# Designing a minibinder against FlgN

The target was the flagellar protein FlgN from Desulfobulbus sp., and the sequence used may represent one domain of it. The site was a largely helical surface that mixed hydrophobic side chains with charged and polar ones.

Target sequence: MTDVRQTMEDSLALYRQLKCAMDMIERKLPLLDVAATVRATGELERLHERILGMDRKLLQEIRPENVHALEGQMEIRRSLLTEILEQNRTLLPKLKSRLAGYRNELLKIRSGITSMRGYQHKMNPRGGRINTVN

Starting minibinder, 65 residues: MKNYSEAQKEIIRELAERVRKSMPGLSDEKVLEIAEYIYDLFGPFGSEEYADEAIELFKEIVEAE

This is the structural model for those sequences.
Amino acid sequence: MTDVRQTMEDSLALYRQLKCAMDMIERKLPLLDVAATVRATGELERLHERILGMDRKLLQEIRPENVHALEGQMEIRRSLLTEILEQNRTLLPKLKSRLAGYRNELLKIRSGITSMRGYQHKMNPRGGRINTVN
Amino acid sequence: MKNYSEAQKEIIRELAERVRKSMPGLSDEKVLEIAEYIYDLFGPFGSEEYADEAIELFKEIVEAE
Repeated sequence: MTDVRQTMEDSLALYRQLKCAMDMIERKLPLLDVAATVRATGELERLHERILGMDRKLLQEIRPENVHALEGQMEIRRSLLTEILEQNRTLLPKLKSRLAGYRNELLKIRSGITSMRGYQHKMNPRGGRINTVN
Repeated sequence: MKNYSEAQKEIIRELAERVRKSMPGLSDEKVLEIAEYIYDLFGPFGSEEYADEAIELFKEIVEAE
């Protein structure tokens, strides 16, 4: 009861931190430069790793005698996860798209790209076209 | 079923099928309750990662009852 409830609270705190970070990044997104976008993506990835670690701990602590004590916290958790899932569907693709755009601009600058928009595709065979995106 | 999105329902239905295979004597209602509980614990981040371990835990819980 005591240990598993604390682990659940710690897990919920991480999910709330993730939601807060996603909200802040979404509000700032039009103003982020390349460095800030990389940092924002990294912050979300680190929170995700911490959440998975905390949820593994939660799985290890749940037992037949304490599982029913979590009922109230499960309702709060479900609501928060739904919000995160919905926001994730819009925010993550926007971040990935911005990073892909920045990478392409840096490649153009480094290579001294000609005015022709048909880039040589970095000497890729047609089957390897995606490789240059990384 | 609780207020889940269609994407969440798809994950929960997959979990329920795995729960039923592991515990074939349970009612449809109980199978769904377990699947929803597992999903509520791990959501989109951990459901695929931890499903088998979670189902084994609930097998112990059901047997203890």

Every structure and outcome described here was computed, and none was measured. Each variant was compared with the parent sequence, meaning the best design up to that point, and its changes were dropped unless noted otherwise. The starting design had no reliably modelled position on FlgN.

## The binder's third helix and N-terminal loop

K2->F + I61->M reduced predicted binding. The changes replaced a charge in the binder's N-terminal loop with an aromatic ring, and a branched side chain in helix 3 with a flexible one. Neither sequence could be placed on the target with confidence, so contacts offered no explanation.

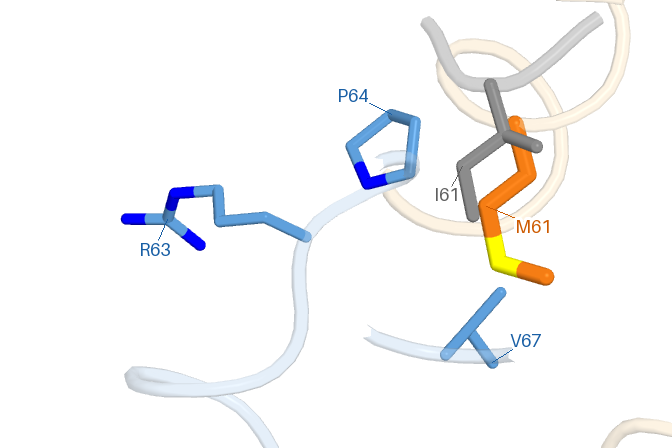
Binder change I61->M near target R63, P64 and V67, with the old side chain gray, the new one orange and target residues blue. The close-ups each come from a single predicted structure, whose polar contacts are dashed; only those that persist from model to model count as bonds in the text.

A54->Q underperformed in silico. It put a longer, polar side chain in place of a small alanine in helix 3. The binding arrangement was uncertain both before and after, leaving the cause unknown.

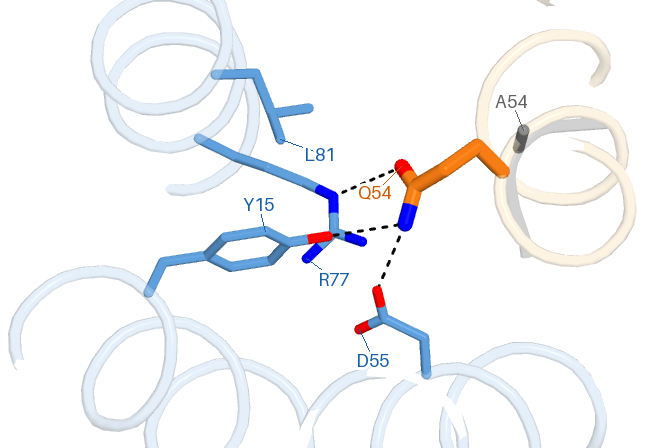
A54->Q with target Y15, D55, R77 and L81, the old binder overlaid on the new pose.

Y50->F + F58->A improved predicted binding and became the parent sequence. The binder now had a defined position, with F50 in helix 3 resting against target L52, D55, R56 and L59. Binder A58, in the same helix, made no lasting target contact. Losing the tyrosine hydroxyl may have suited the neighbouring leucines, but neither change was tested alone.

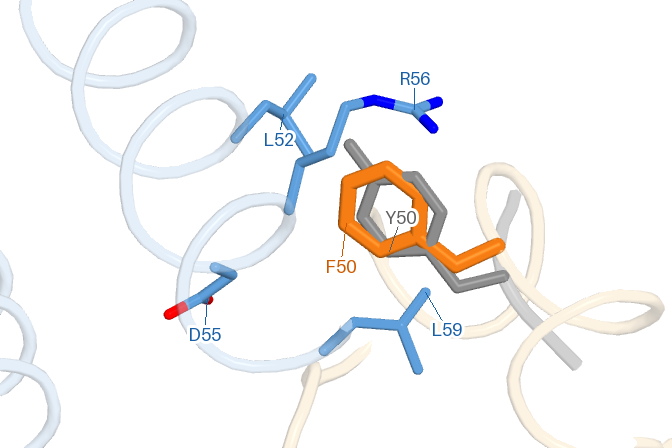
Y50->F beside target L52, D55, R56 and L59.

A64->V was predicted to diminish binding. The alanine, near the end of helix 3, had touched target P64, whereas the variant could not be placed reliably. Valine is bulkier and less favorable in helices, and either property could have mattered.

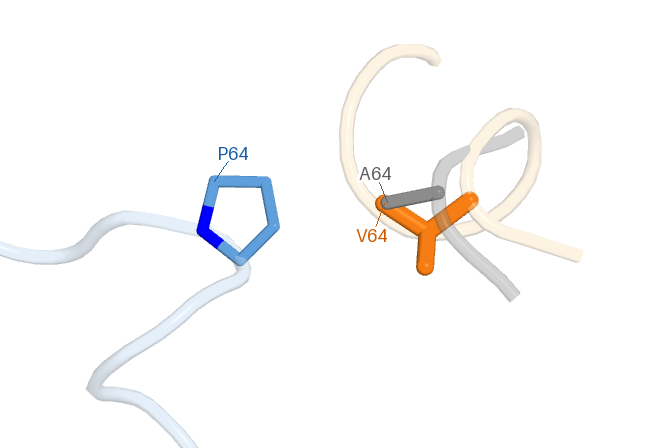
A64->V beside target P64.

## Around target I62, M74 and R78

D40->N + L41->F sharply reduced predicted binding. In helix 2, D40 had lain against target M74 and formed a salt bridge with target R78, while L41 had nestled against target I62 and M74. Both had made backbone hydrogen bonds to target R77. The variant lacked a clear binding mode, which could reflect the lost charge, the larger ring or both.

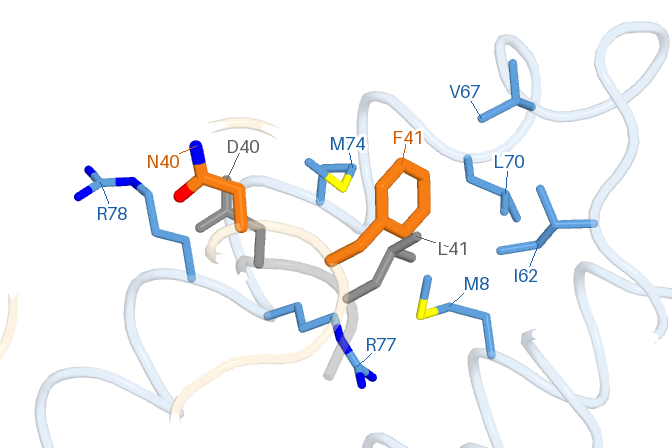
D40->N + L41->F among target I62, M74, R77 and R78.

With Y4->D, predicted binding was reduced. The loop tyrosine had leaned on target R78, and the binder's placement became uncertain without it. Although aspartate can pair with arginine, a broad ring may have been the better partner here.

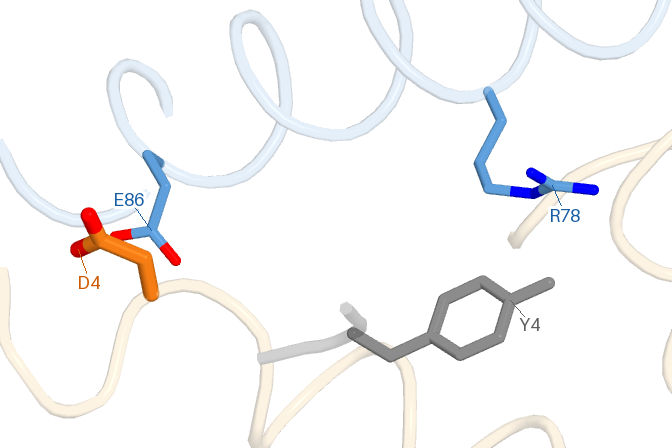
Y4->D near target R78 and E86, overlaid on the parent's pose.

L57->Y underperformed by a wide margin in silico. This helix 3 leucine had met target L59 and I62, but no dependable complex emerged with tyrosine. A larger ring with a polar tip probably fitted that aliphatic surface poorly.

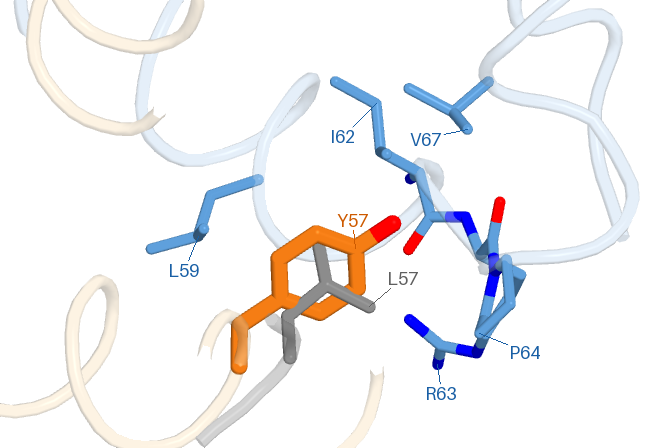
L57->Y near target L59, I62, P64 and V67.

Q8->E was predicted to boost binding and was carried forward. In helix 1, glutamine had hydrogen-bonded to target T82 and touched target L85. Glutamate kept both interactions and added packing against T82. Elsewhere, binder A7 reached target L85, and binder F42 gained a backbone hydrogen bond to target Y15. A negative charge of similar shape may have suited this arginine-bearing region.

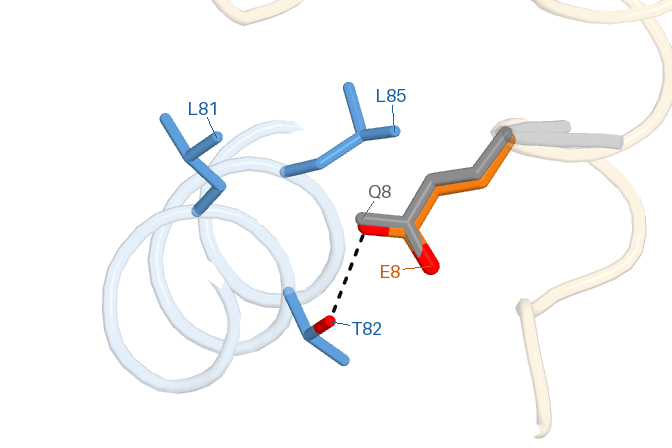
Q8->E beside target L81, T82 and L85.

N3->H + L41->D greatly reduced predicted binding. Binder N3 had formed a backbone hydrogen bond to target R78, and binder L41 had covered target I62 and M74. The variant had no settled position. Putting a charge against those hydrophobic residues was a plausible cause, though the loop change may have contributed.

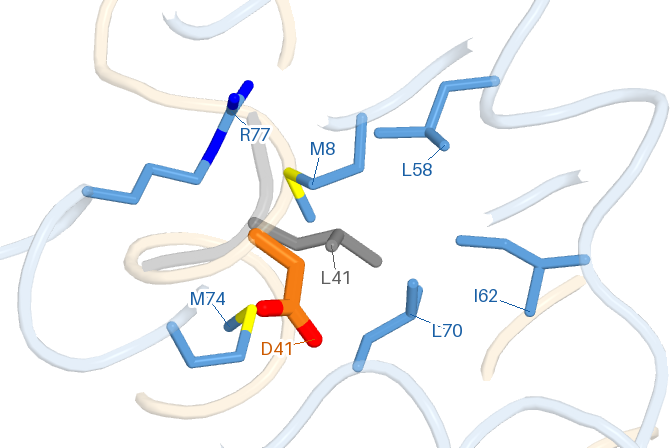
L41->D near target I62, M74 and R77, overlaid on the parent's pose.

## The Y15 and L52 patch and its surroundings

F45->L diminished predicted binding. At the start of helix 3, phenylalanine had spanned target Y15, L18, H48, I51 and L52. Leucine reached only H48 and L52. Hydrophobic character alone therefore seemed insufficient, and the ring's size and shape probably let it fill the patch.

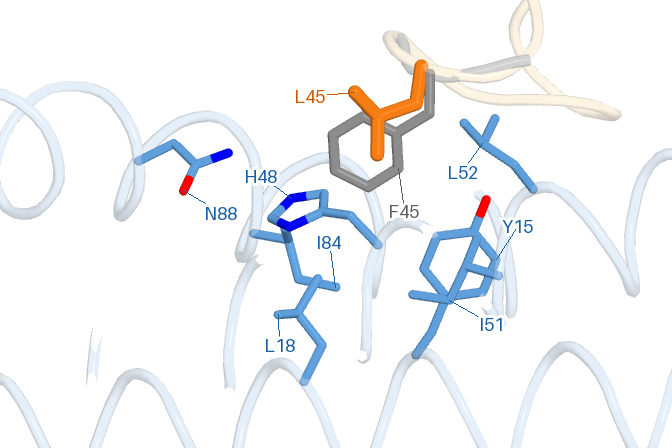
F45->L among target Y15, L18, H48, I51 and L52.

F42->H + G46->E strongly underperformed in silico. F42, in helix 2, had rested on target D55 and L59 alongside its backbone bond to target Y15, while G46 in helix 3 had only grazed target L52. The new complex was poorly defined. A more polar ring, or a glutamate introduced near acidic target D55, could have been responsible.

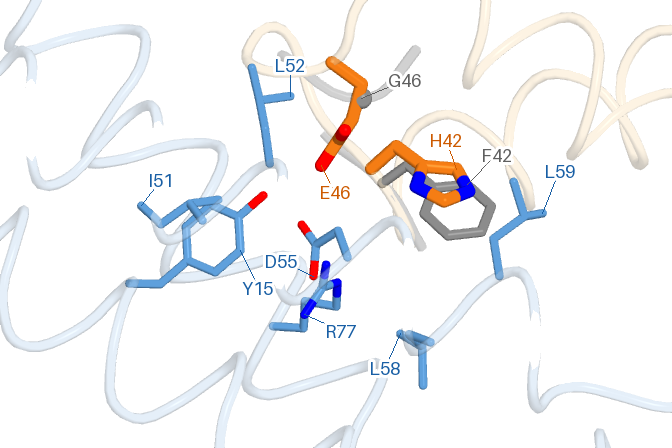
F42->H + G46->E near target Y15, L52, D55 and L59, overlaid on the parent's pose.

For F42->Y + I61->L, predicted binding was greatly reduced. One change added a hydroxyl to the ring facing target D55 and L59. The other moved the branch point of a side chain lying against target P64 and V67. No trustworthy placement remained, and this variant could not separate the two effects.

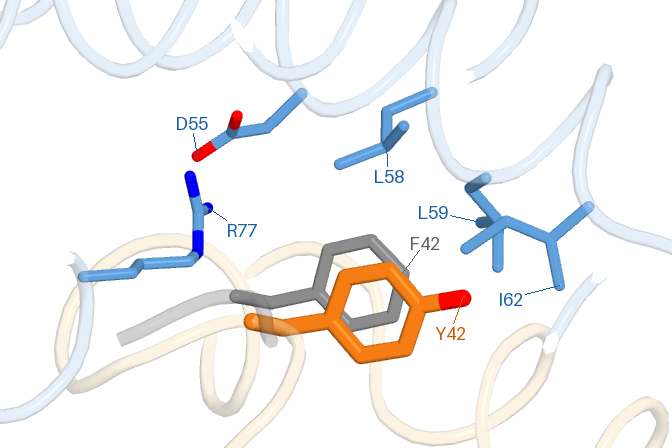
F42->Y near target D55, L58, L59 and I62.

I61->M on its own was predicted to diminish binding substantially. Isoleucine had linked helix 3 to target P64 and V67, whereas methionine left the binder's position unresolved. Both are hydrophobic, which suggested that isoleucine's compact, branched shape mattered.

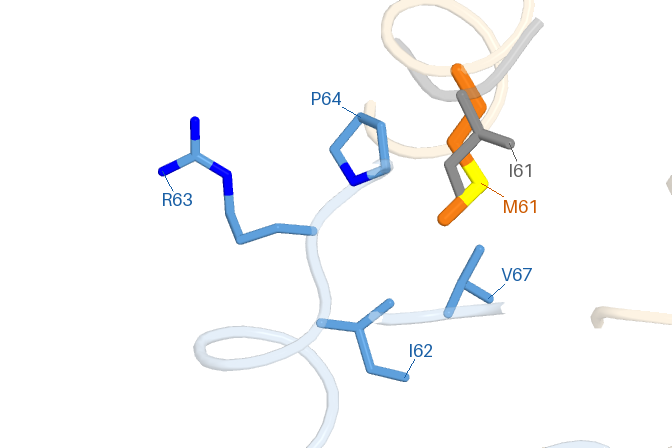
I61->M beside target I62, R63, P64 and V67.

E8->S + F42->I markedly reduced predicted binding. Serine shortened the side chain that had reached target T82 and L85, and isoleucine replaced the flat ring against target D55 and L59. With the resulting complex uncertain, the loss could not be assigned to either change.

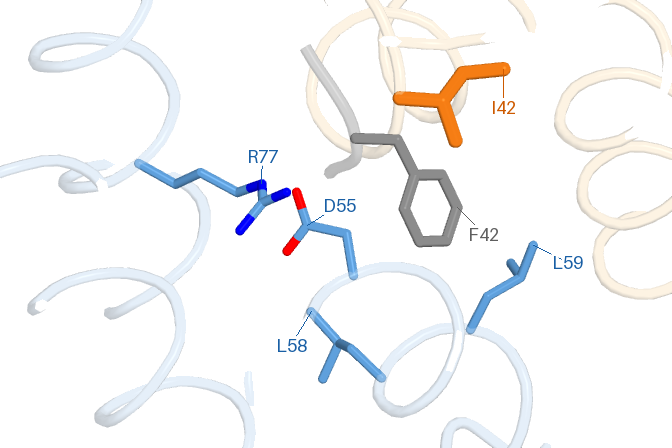
F42->I near target D55, L58, L59 and R77.

F42->Y alone heavily underperformed in silico, showing that this change was damaging even without I61->L. The phenylalanine's fit against target D55 and L59 gave way to an ill-defined complex. There may have been no room, or no suitable hydrogen-bond partner, for the added hydroxyl.

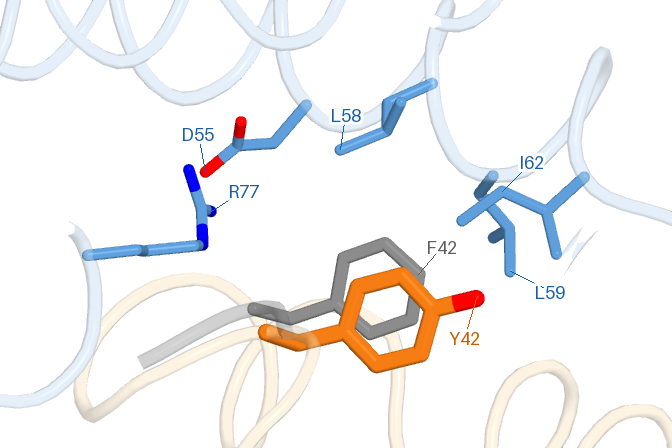
F42->Y with target D55, L58, L59, I62 and R77.

I11->T brought a large reduction in predicted binding. The helix 1 isoleucine had merely brushed target L85, yet the variant could not be positioned with confidence. So light a contact did not explain the result, although the more polar threonine might have weakened the binder's own fold.

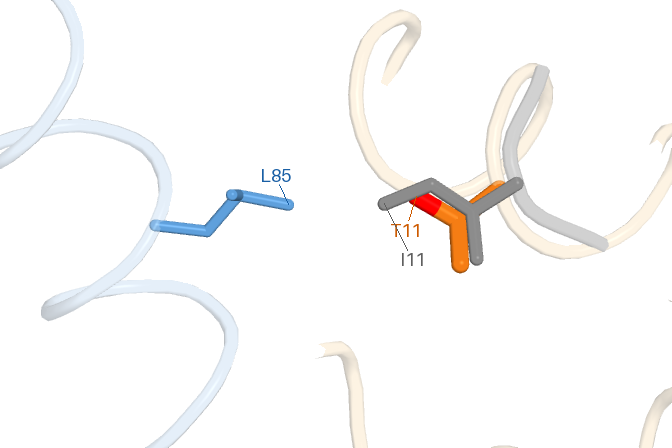
I11->T beside target L85.

## The early turns of the binder's third helix

E48->L outperformed the parent sequence by a wide margin in silico and was kept. Neither side chain made a persistent target contact. Elsewhere, binder P44 gained packing against target Y15 and L81, and binder F45 reached target N88. Binder F42 lost its backbone bond to target Y15, and binder L57 lost contact with target L59. The benefit thus appeared indirect, perhaps because removing a charge from this acidic stretch altered how helix 3 sat.

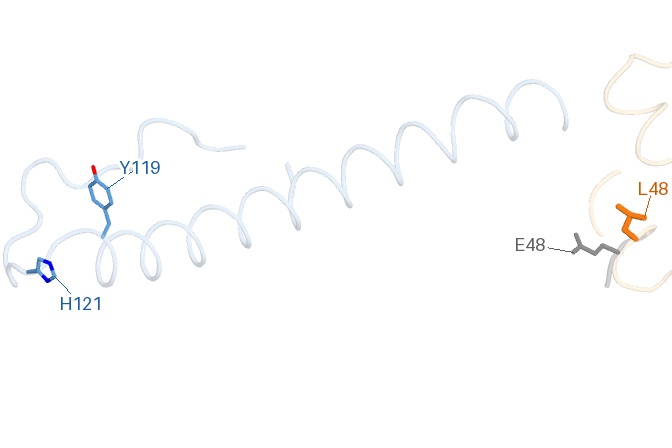
E48->L with target Y119 and H121.

F50->M + E53->D was predicted to diminish binding severely. Binder F50 had covered target L52, D55, R56 and L59, and binder E53 had also touched that L59. The variant had no reliable binding mode. Losing the ring or shortening the acidic side chain could each have loosened the packing.

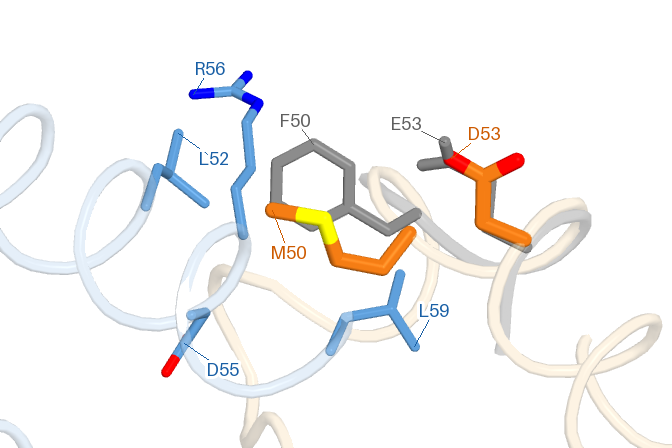
F50->M + E53->D beside target L52, D55, R56 and L59.

After E49->W, predicted binding fell steeply. Glutamate had lain against target L52, but tryptophan left the placement in doubt. The large indole may have crowded the interface, even though a leucine would seem a natural partner for it.

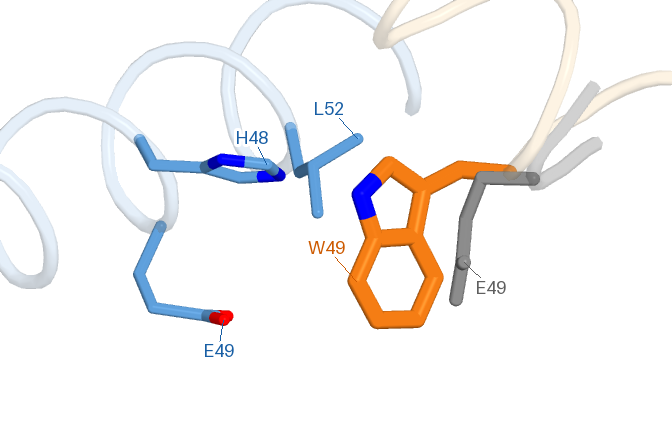
Binder E49->W near target H48, E49 and L52, overlaid on the parent's pose.

## The interface as a whole

The best design carried Q8->E + E48->L + Y50->F + F58->A. Its predicted binding was greatly improved over the starting design, and its interface was modelled with confidence.

Final sequence: MKNYSEAEKEIIRELAERVRKSMPGLSDEKVLEIAEYIYDLFGPFGSLEFADEAIELAKEIVEAE

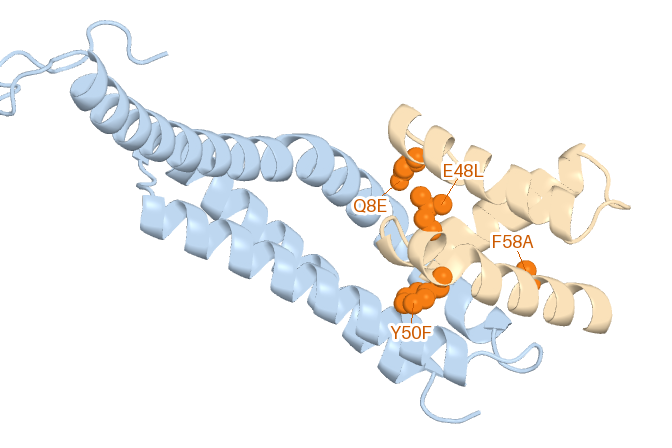
The final complex, with the target pale blue, the binder pale orange and side chains that differ from the start as orange spheres.

The predictions favored a closely fitted hydrophobic center built on phenylalanines. Binder F45 occupied the patch formed by target Y15, L18, H48, I51, L52, I84 and N88. Binder F50 covered target L52, D55, R56 and L59, and binder F42 met target L58, L59 and I62. Aliphatic side chains were favored alongside them: L41 against target I62, V67 and M74, L57 against target I62, and I61 and a small A64 against target P64. Binder P44 added packing with target Y15, L81 and L85.

Around that center, the favored design paired acidic residues with the target's arginines. Binder E8 and D40 formed salt bridges with target R78, where binder Y4 also rested, and binder E10 paired with target R89. Of these acids, only E8 was tested in isolation. Leucine was strongly preferred to glutamate at binder position 48, despite lacking a stable target contact.

The predictions argued against tyrosine at binder position 42, a smaller side chain at 45, added bulk at 49, 57 or 64, methionine at 61, aspartate at 4 and threonine at 11. Across the hydrophobic surface, they favored matching the target's shape over simply adding larger nonpolar side chains.